Side-chain preferences of an antibody Fv directed at a condensin-2 subunit H2 protein

The target is a condensin-2 complex subunit H2 C-terminal domain-containing protein from Araneoidea spiders, and the sequence used may be a single domain of it. The site consists mainly of strands rich in hydrophobic side chains, bordered by loops carrying asparagines and lysines.

Target sequence: MPGLLKNSEREPFEVHVYGNRIIKYFTDNNKNMISFAEFCEGKEHWETCRYFFACLHLAASDKVGISTIKKADGTDVLLLTLLSKD

Starting Fv: VH: QVQLVQSGAEVKKPGSSVKVSCKASGYTFTDYGIHWVRQAPGQGLEWIGVIYPEEDSAAYNQKFKGRATITADKSTSTAYMELSSLRSEDTAVYYCARPGSSEKYDGGNFDVWGQGTLVTVSS VL: QIQLTQSPSSLSASVGDRVTITCSASSSVIDLYWYQQKPGKAPKAWIYKTSNLESGVPSRFSGSGSGTDYTLTISSLQPEDFATYYCQQAEQHPYTFGGGTKVEIK

Predicted complex (target, then binder):
């Protein structure tokens, strides 16, 4: 049971709260570029989905840039670049 | 000690190709990108591109439009930069460089540089 | 691509002088990087993320700026500081450098 929550036990989703956690991760760790996988390490699949949506929201407001590196196996590394330090 | 050691100087004719090697030691090769930067005599610095060895993925400055090929051999911890269709203006010192310890994908803060490889293109 | 314009391109100065080098970006960047290069040597990382001195860089060096306008300042020039200084952006490919500022003995 540790590390897995049912829908009724999950915090409510508010896109701005999730977006602010991403920005805080950049600033707390003094980073200007991270992989999405690094940020999501150890998170549940439902959390990862919410953070992905928050990344799109941050990109739409020009706070974060989104880019990719294509791996040899054809999958992508998703990169986030900090564009505004609020 | 983290180190990048490059192959020796080359003299080439216009229209030919050059391949410069960059052997890495003292760290886990696949944890960092290897960048290539050149400097023509008396001139500034120009970024050519990067290889990410774990991803086997390269990115290039558009200026080198299909002339540059950057690769890595993980088994020997060596990056390569090949420049084809050489011209006299390609005469430069070619450097490989690695970013600082905390950021695999961040391209700033090149704190480890190879010694440089002079490539002279003359007719 | 983001173009970086350094000013001045060269300067002559005496030991003890205060020196200021500027770097202007064609569009806003979050941080800027500085390198010192002496003749015949590879560049050395000098200042990272705008204002952070690399290990071994003397405290007489400082960096500042935001947006499009950045500076490197040497509060009291020393003989070992005569070199060429380059700014760099690493926000988008292609990564670009300023044209350099050569600091020479007067």
């Amino acid at each position: 049971m540790p590390g897995l929550l049912k829908n009724s036990e999950r915090e409510p989703f508010e896109v701005h709260v999730y977006g602010n956690r991403i920005i805080k991760y950049f600033t707390d760790n003094n980073k200007n570029m991270i992989s999405f996988a690094e940020f999501c390490e150890g998170k549940e699949h439902w959390e990862t989905c919410r953070y992905f949506f928050a990344c799109l929201h941050l990109a739409a407001s020009d706070k974060v840039g989104i880019s990719t590196i294509k791996k040899a196996d054809g999958t992508d590394v998703l990169l986030l670049t900090l564009l505004s330090k609020d | 000690q983290v180190q990048l050691v490059q192959s020796g100087a080359e003299v080439k004719k216009p229209g030919s190709s050059v391949k410069v090697s960059c052997k890495a030691s003292g760290y886990t090769f696949t944890d960092y990108g290897i960048h290539w930067v050149r400097q023509a005599p008396g001139q500034g610095l120009e970024w050519i591109g990067v290889i990410y060895p774990e991803e086997d993925s390269a990115a290039y400055n558009q200026k080198f439009k299909g002339r540059a090929t950057i690769t890595a051999d993980k088994s020997t911890s060596t990056a390569y930069m090949e420049l084809s269709s050489l011209r006299s203006e390609d005469t430069a010192v070619y450097y490989c460089a690695r970013p600082g310890s905390s950021e695999k994908y961040d391209g700033g803060n090149f704190d480890v540089w190879g010694q440089g490889t002079l490539v002279t293109v003359s007719s | 691509q983001i173009q970086l314009t350094q000013s001045p391109s060269s300067l002559s100065a005496s030991v003890g002088d205060r020196v200021t080098i500027t770097c202007s970006a064609s569009s806003s960047v979050i941080d800027l990087y500085w390198y010192q290069q002496k003749p015949g040597k590879a560049p050395k990382a000098w200042i990272y993320k705008t204002s952070n001195l690399e290990s071994g860089v003397p405290s007489r060096f400082s960096g500042s700026g935001s947006g499009t306008d950045y500076t490197l300042t040497i509060s009291s020039l020393q003989p070992e500081d005569f070199a060429t200084y380059y700014c760099q952006q690493a926000e988008q490919h292609p990564y670009t450098f300023g044209g350099g500022t050569k600091v020479e003995i007067k």

All structures and binding effects described here are computed, and none has been measured. Numbering is sequential along each chain and follows no antibody scheme. Binder residues are marked VH or VL, and unmarked residues belong to the target. Each candidate is made from, and compared with, the best design so far, called the template.

1. The replacement VH S57A alters a CDR-H2 serine that hydrogen-bonds to the backbone of Lys70. The candidate is predicted to bind more tightly and becomes the template. The alanine rests against Ile69 and Lys71, and the loop's backbone bonds rearrange: VH Asp56 takes over from VH Glu55 in pairing with Ala72, while VH Ala58 pairs with Lys70. Although VH Glu55 and VH Tyr105 leave Ile69, a small nonpolar group probably seats the loop better along this strand.

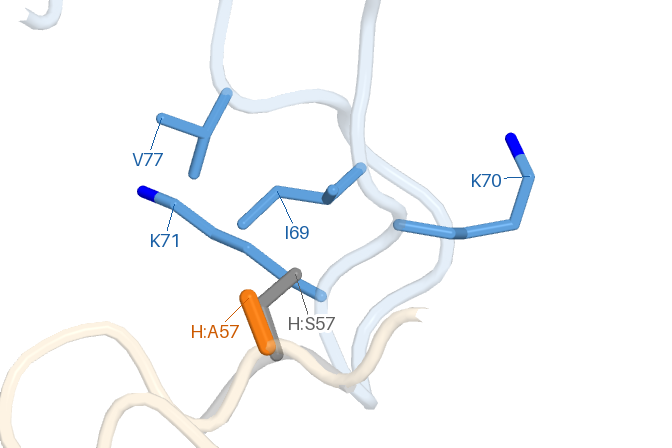
VH S57A beside Ile69, Lys70, Lys71 and Val77, with the old side chain gray, the new one orange and target residues blue. Dashes in these pictures mark polar contacts in a single prediction; the discussion ignores those that don't recur across predictions.

2. In CDR-H3, VH Y105N exchanges a ring lying across Met33, Ile34, Ser35 and Leu79 for a short amide. Computed binding falls sharply. No reliable pose emerges, but asparagine is presumably too small and polar to cover this largely hydrophobic patch.

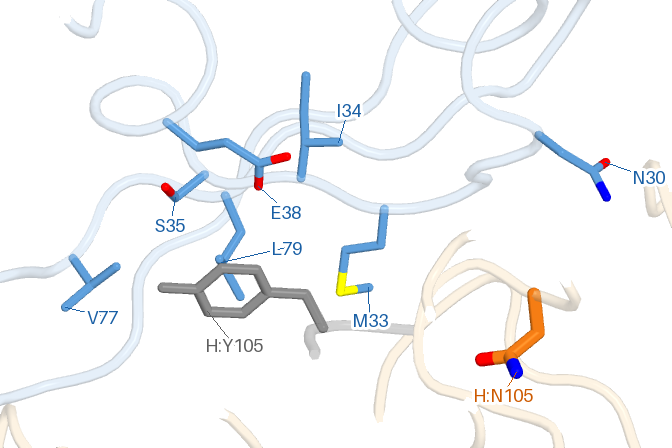
VH Y105N overlaid on the template's pose, near Met33, Ile34, Ser35 and Leu79.

3. VL I30G removes the CDR-L1 side chain that contacts Leu82, Ser84 and Lys85. This candidate is predicted to bind far more weakly. Its placement on the target is uncertain; glycine likely gives up the packing and may also loosen the loop.

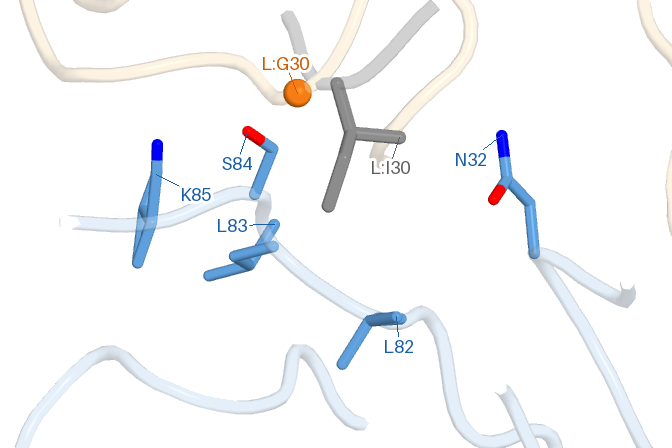
VL I30G with Asn32 and the stretch from Leu82 to Lys85.

4. VL I30S puts serine in place of the same isoleucine, next to Leu82, Ser84 and Lys85. Computed binding goes down steeply, and the complex cannot be modelled with confidence. A small hydroxyl-bearing side chain appears to be no substitute for hydrophobic bulk.

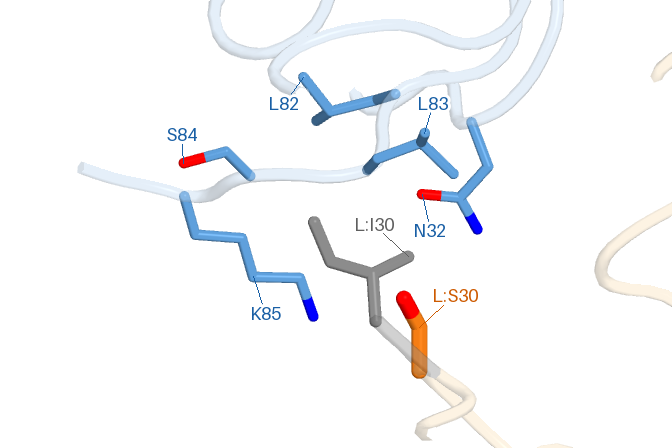
VL I30S with Asn32, Leu82, Leu83, Ser84 and Lys85.

5. The neighbouring aspartate, which hydrogen-bonds to Asn32, is changed by VL D31Q. Much weaker binding is predicted, with no dependable pose to inspect. Glutamine may be too long for that bond, and it lacks the charge behind the salt bridge to Lys85 in the starting design.

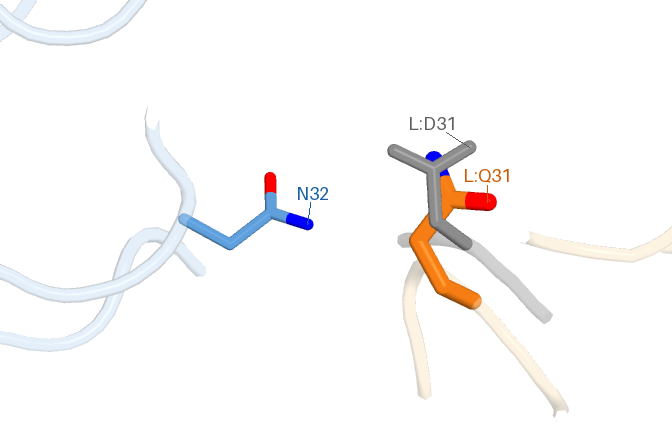
VL D31Q beside Asn32.

6. VL Y33R and VL Y95V replace two tyrosines, the first hydrogen-bonded to Asn32 and the second grazing Met33. Together they lower computed binding greatly. Neither new residue keeps a stable contact, and VH Glu55 loses Lys71 and Val77, although VL Glu91 gains a hydrogen bond to Thr81. The rings may help orient the Fv, but their separate contributions are unresolved.

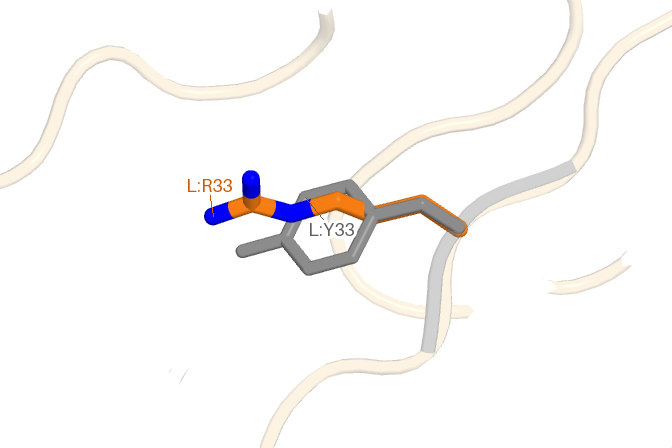
Close-up of VL Y33R.

7. VH E103L replaces a CDR-H3 glutamate that only brushes Asn30. Computed binding goes up, and the replacement is carried forward. Leucine lies against Lys31, plausibly using the hydrocarbon stem of the lysine as a nonpolar surface.

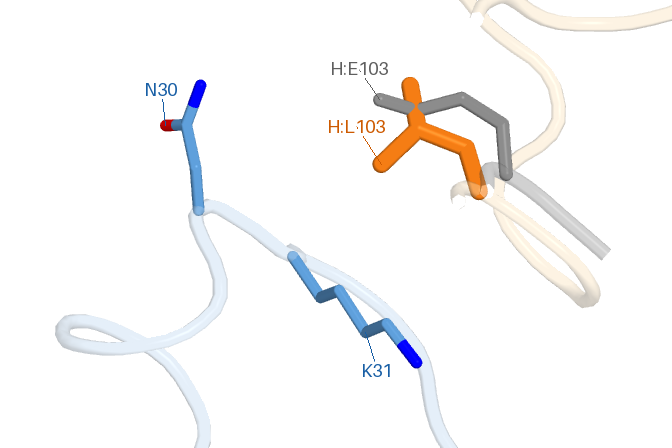
VH E103L beside Asn30 and Lys31.

8. VH E55Y and VL E91I replace two glutamates, one contacting Lys71 and Val77, the other Leu83. The pair is predicted to bind much more weakly. The tyrosine keeps Val77 and hydrogen-bonds to Ser35, while the isoleucine only skims Thr81, Leu82 and Leu83. VH Tyr105 loses Met33, Ile34 and Ser35, which suggests that the new ring competes for its patch, though neither replacement is tested alone.

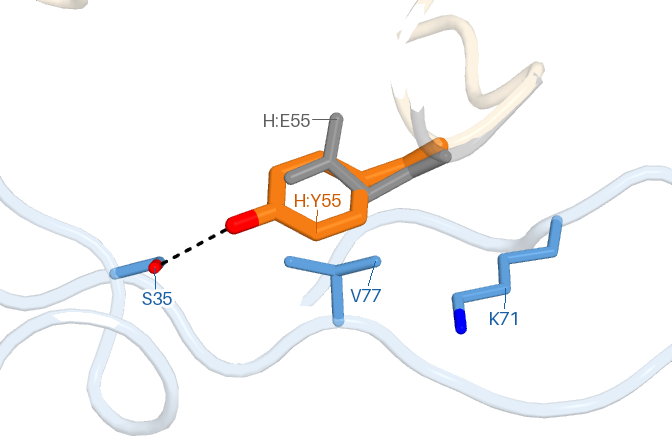
VH E55Y with Ser35, Lys71 and Val77.

9. VH Y105W enlarges the ring over Met33, Ile34, Ser35 and Leu79, while VL I30L reshapes the side chain lying along Leu82 to Lys85. Tighter binding is predicted, and both replacements enter the template. Tryptophan keeps the tyrosine's partners and adds Val77, and leucine touches the same residues as isoleucine. Wider hydrophobic coverage is a likely reason, but the gain cannot be assigned to either change.

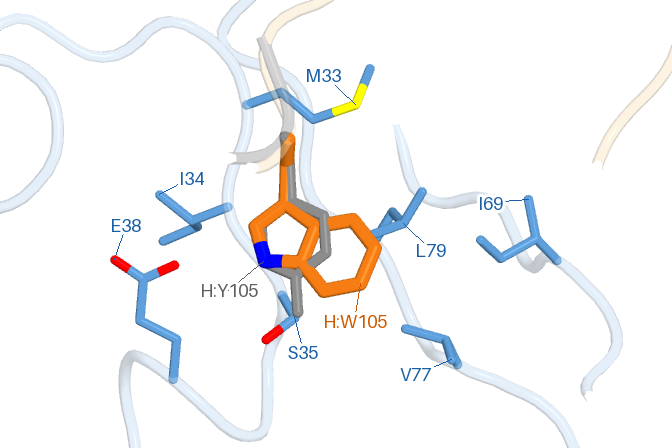
VH Y105W among Met33, Ile34, Ser35, Val77 and Leu79.

10. VL L30S shortens the leucine that now spans Leu82 to Lys85. Computed binding drops markedly. Serine makes only faint contact with Leu82 and Ser84, and hydrogen bonds from VH Asp106 to Asn32 and from VL Lys49 to the Asn30 backbone disappear. Bulk here may therefore steady neighbouring parts of the interface.

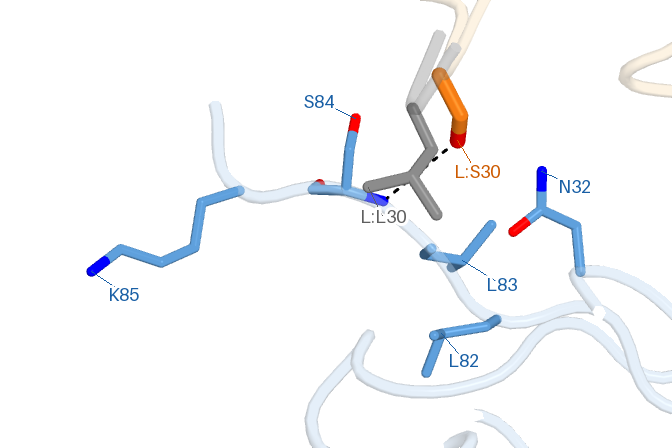
VL L30S with Asn32 and residues Leu82 to Lys85.

11. VH D56Y changes an aspartate that sits against Ala72 and shares a backbone hydrogen bond with it. Computed binding is essentially unchanged, so the template keeps aspartate. Tyrosine loses the packing but retains the bond, suggesting that this position acts mainly through its backbone.

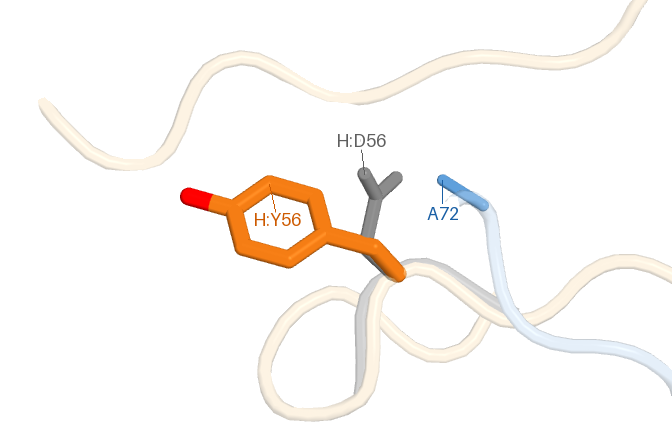
VH D56Y beside Ala72.

12. VL K49S removes a CDR-L2 lysine hydrogen-bonded to Asn30 and Asn32, and VL Y95W enlarges the tyrosine at the edge of Met33. The candidate is predicted to bind more weakly. Tryptophan settles against Met33, but serine has no lasting contact. The added packing probably fails to repay the lost hydrogen bonds, although the two effects are not separated.

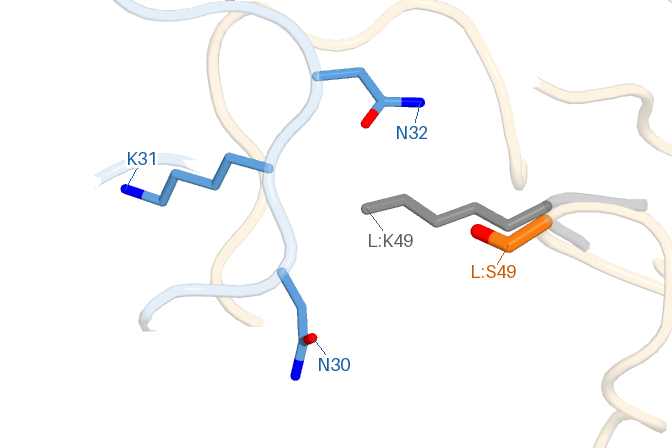
VL K49S with Asn30, Lys31 and Asn32.

13. VH A57S restores serine where alanine meets Ile69 and Lys71. Computed binding goes down. Serine keeps only Ile69, consistent with the first candidate and with a preference for a nonpolar group here.

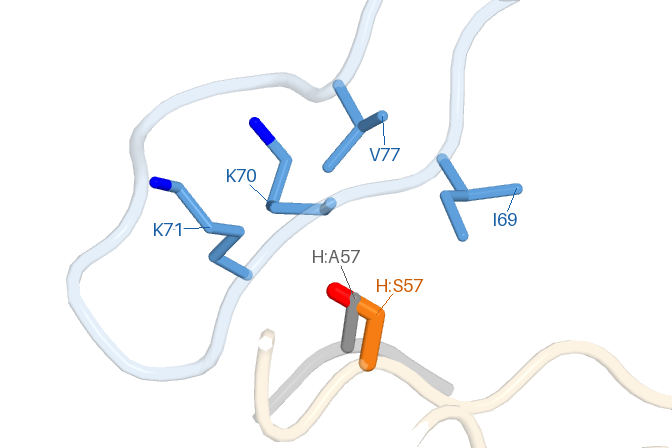
VH A57S with Ile69, Lys70, Lys71 and Val77.

14. VH L103E reverts a leucine now in light contact with Asn30 and Lys31, while VL E91Y replaces the glutamate against Leu83. The prediction is for weaker binding. VH Glu103 finds no stable partner, and VL Tyr91 keeps Leu83 as VL Leu30 trades that residue for Asn32. Either the loss of leucine or crowding by the ring could be responsible.

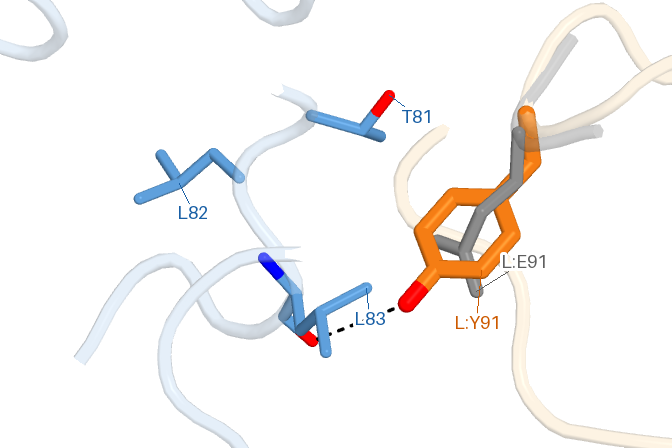
VL E91Y with Thr81, Leu82 and Leu83.

15. VL E91R, on its own, reverses the charge of the CDR-L3 glutamate resting on Leu83. This candidate is predicted to bind more weakly. Arginine still contacts Leu83, but VL Leu30 again loses it and meets Asn32. A larger side chain may displace that leucine, and positive charge may also be unwelcome on a site rich in lysines.

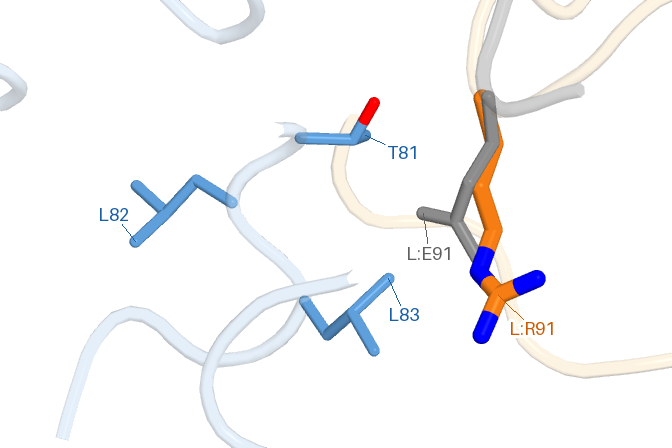
VL E91R with Thr81, Leu82 and Leu83.

16. VL L30G strips away the side chain covering Leu82 to Lys85. Computed binding goes down heavily. Glycine holds no steady contact, and both VH Asp106 and VL Asp31 lose their hydrogen bonds to Asn32. New contacts at Ile69 and Lys70, from VH Trp105 and VH Ala58, apparently cannot offset the missing hydrophobic anchor.

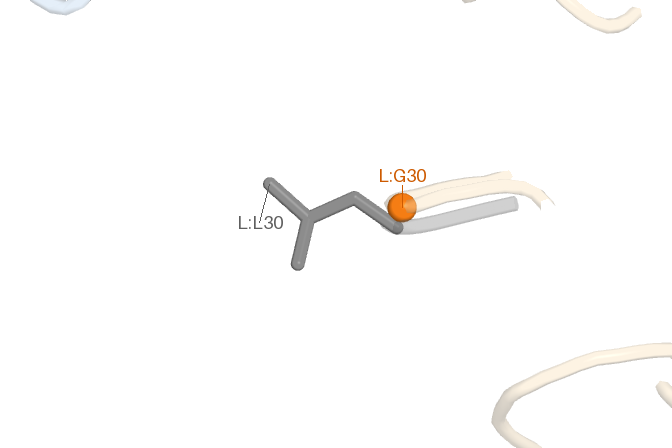
Close-up of VL L30G.

The best design overall is candidate 9, which carries VH S57A, VH E103L, VH Y105W and VL I30L. It is predicted to bind far more tightly than the starting Fv, and its interface is modelled with confidence.

Final Fv: VH: QVQLVQSGAEVKKPGSSVKVSCKASGYTFTDYGIHWVRQAPGQGLEWIGVIYPEEDAAAYNQKFKGRATITADKSTSTAYMELSSLRSEDTAVYYCARPGSSLKWDGGNFDVWGQGTLVTVSS VL: QIQLTQSPSSLSASVGDRVTITCSASSSVLDLYWYQQKPGKAPKAWIYKTSNLESGVPSRFSGSGSGTDYTLTISSLQPEDFATYYCQQAEQHPYTFGGGTKVEIK

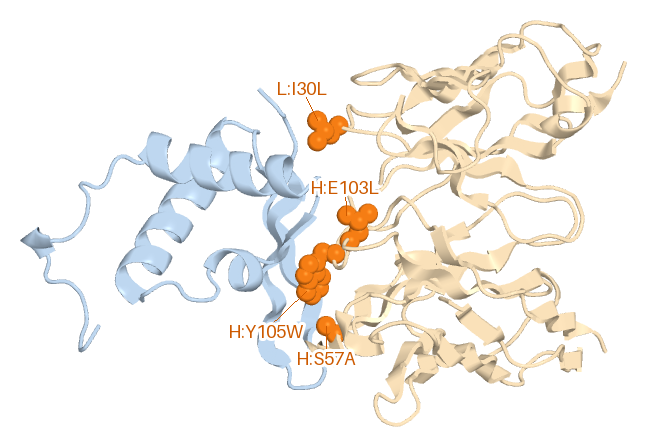
The final complex, with the target pale blue, the binder pale orange and side chains that differ from the start as orange spheres.

For this target, the predictions favor two hydrophobic anchors: a large aromatic residue at VH 105, over Met33, Ile34, Ser35, Val77 and Leu79, and leucine or isoleucine at VL 30, along Leu82 to Lys85. They also prefer alanine to serine at VH 57 and leucine to glutamate at VH 103. The best model holds Asn30 and Asn32 through hydrogen bonds from VL Asp31, VL Lys49 and VH Asp106, while VH 56 bonds through its backbone and tolerates tyrosine. Computed binding argues against small or polar residues at either anchor, glutamine at VL 31 and arginine at VL 91. On the less direct evidence of paired replacements, it also favors keeping VH Glu55, VL Tyr33, VL Lys49 and VL Tyr95.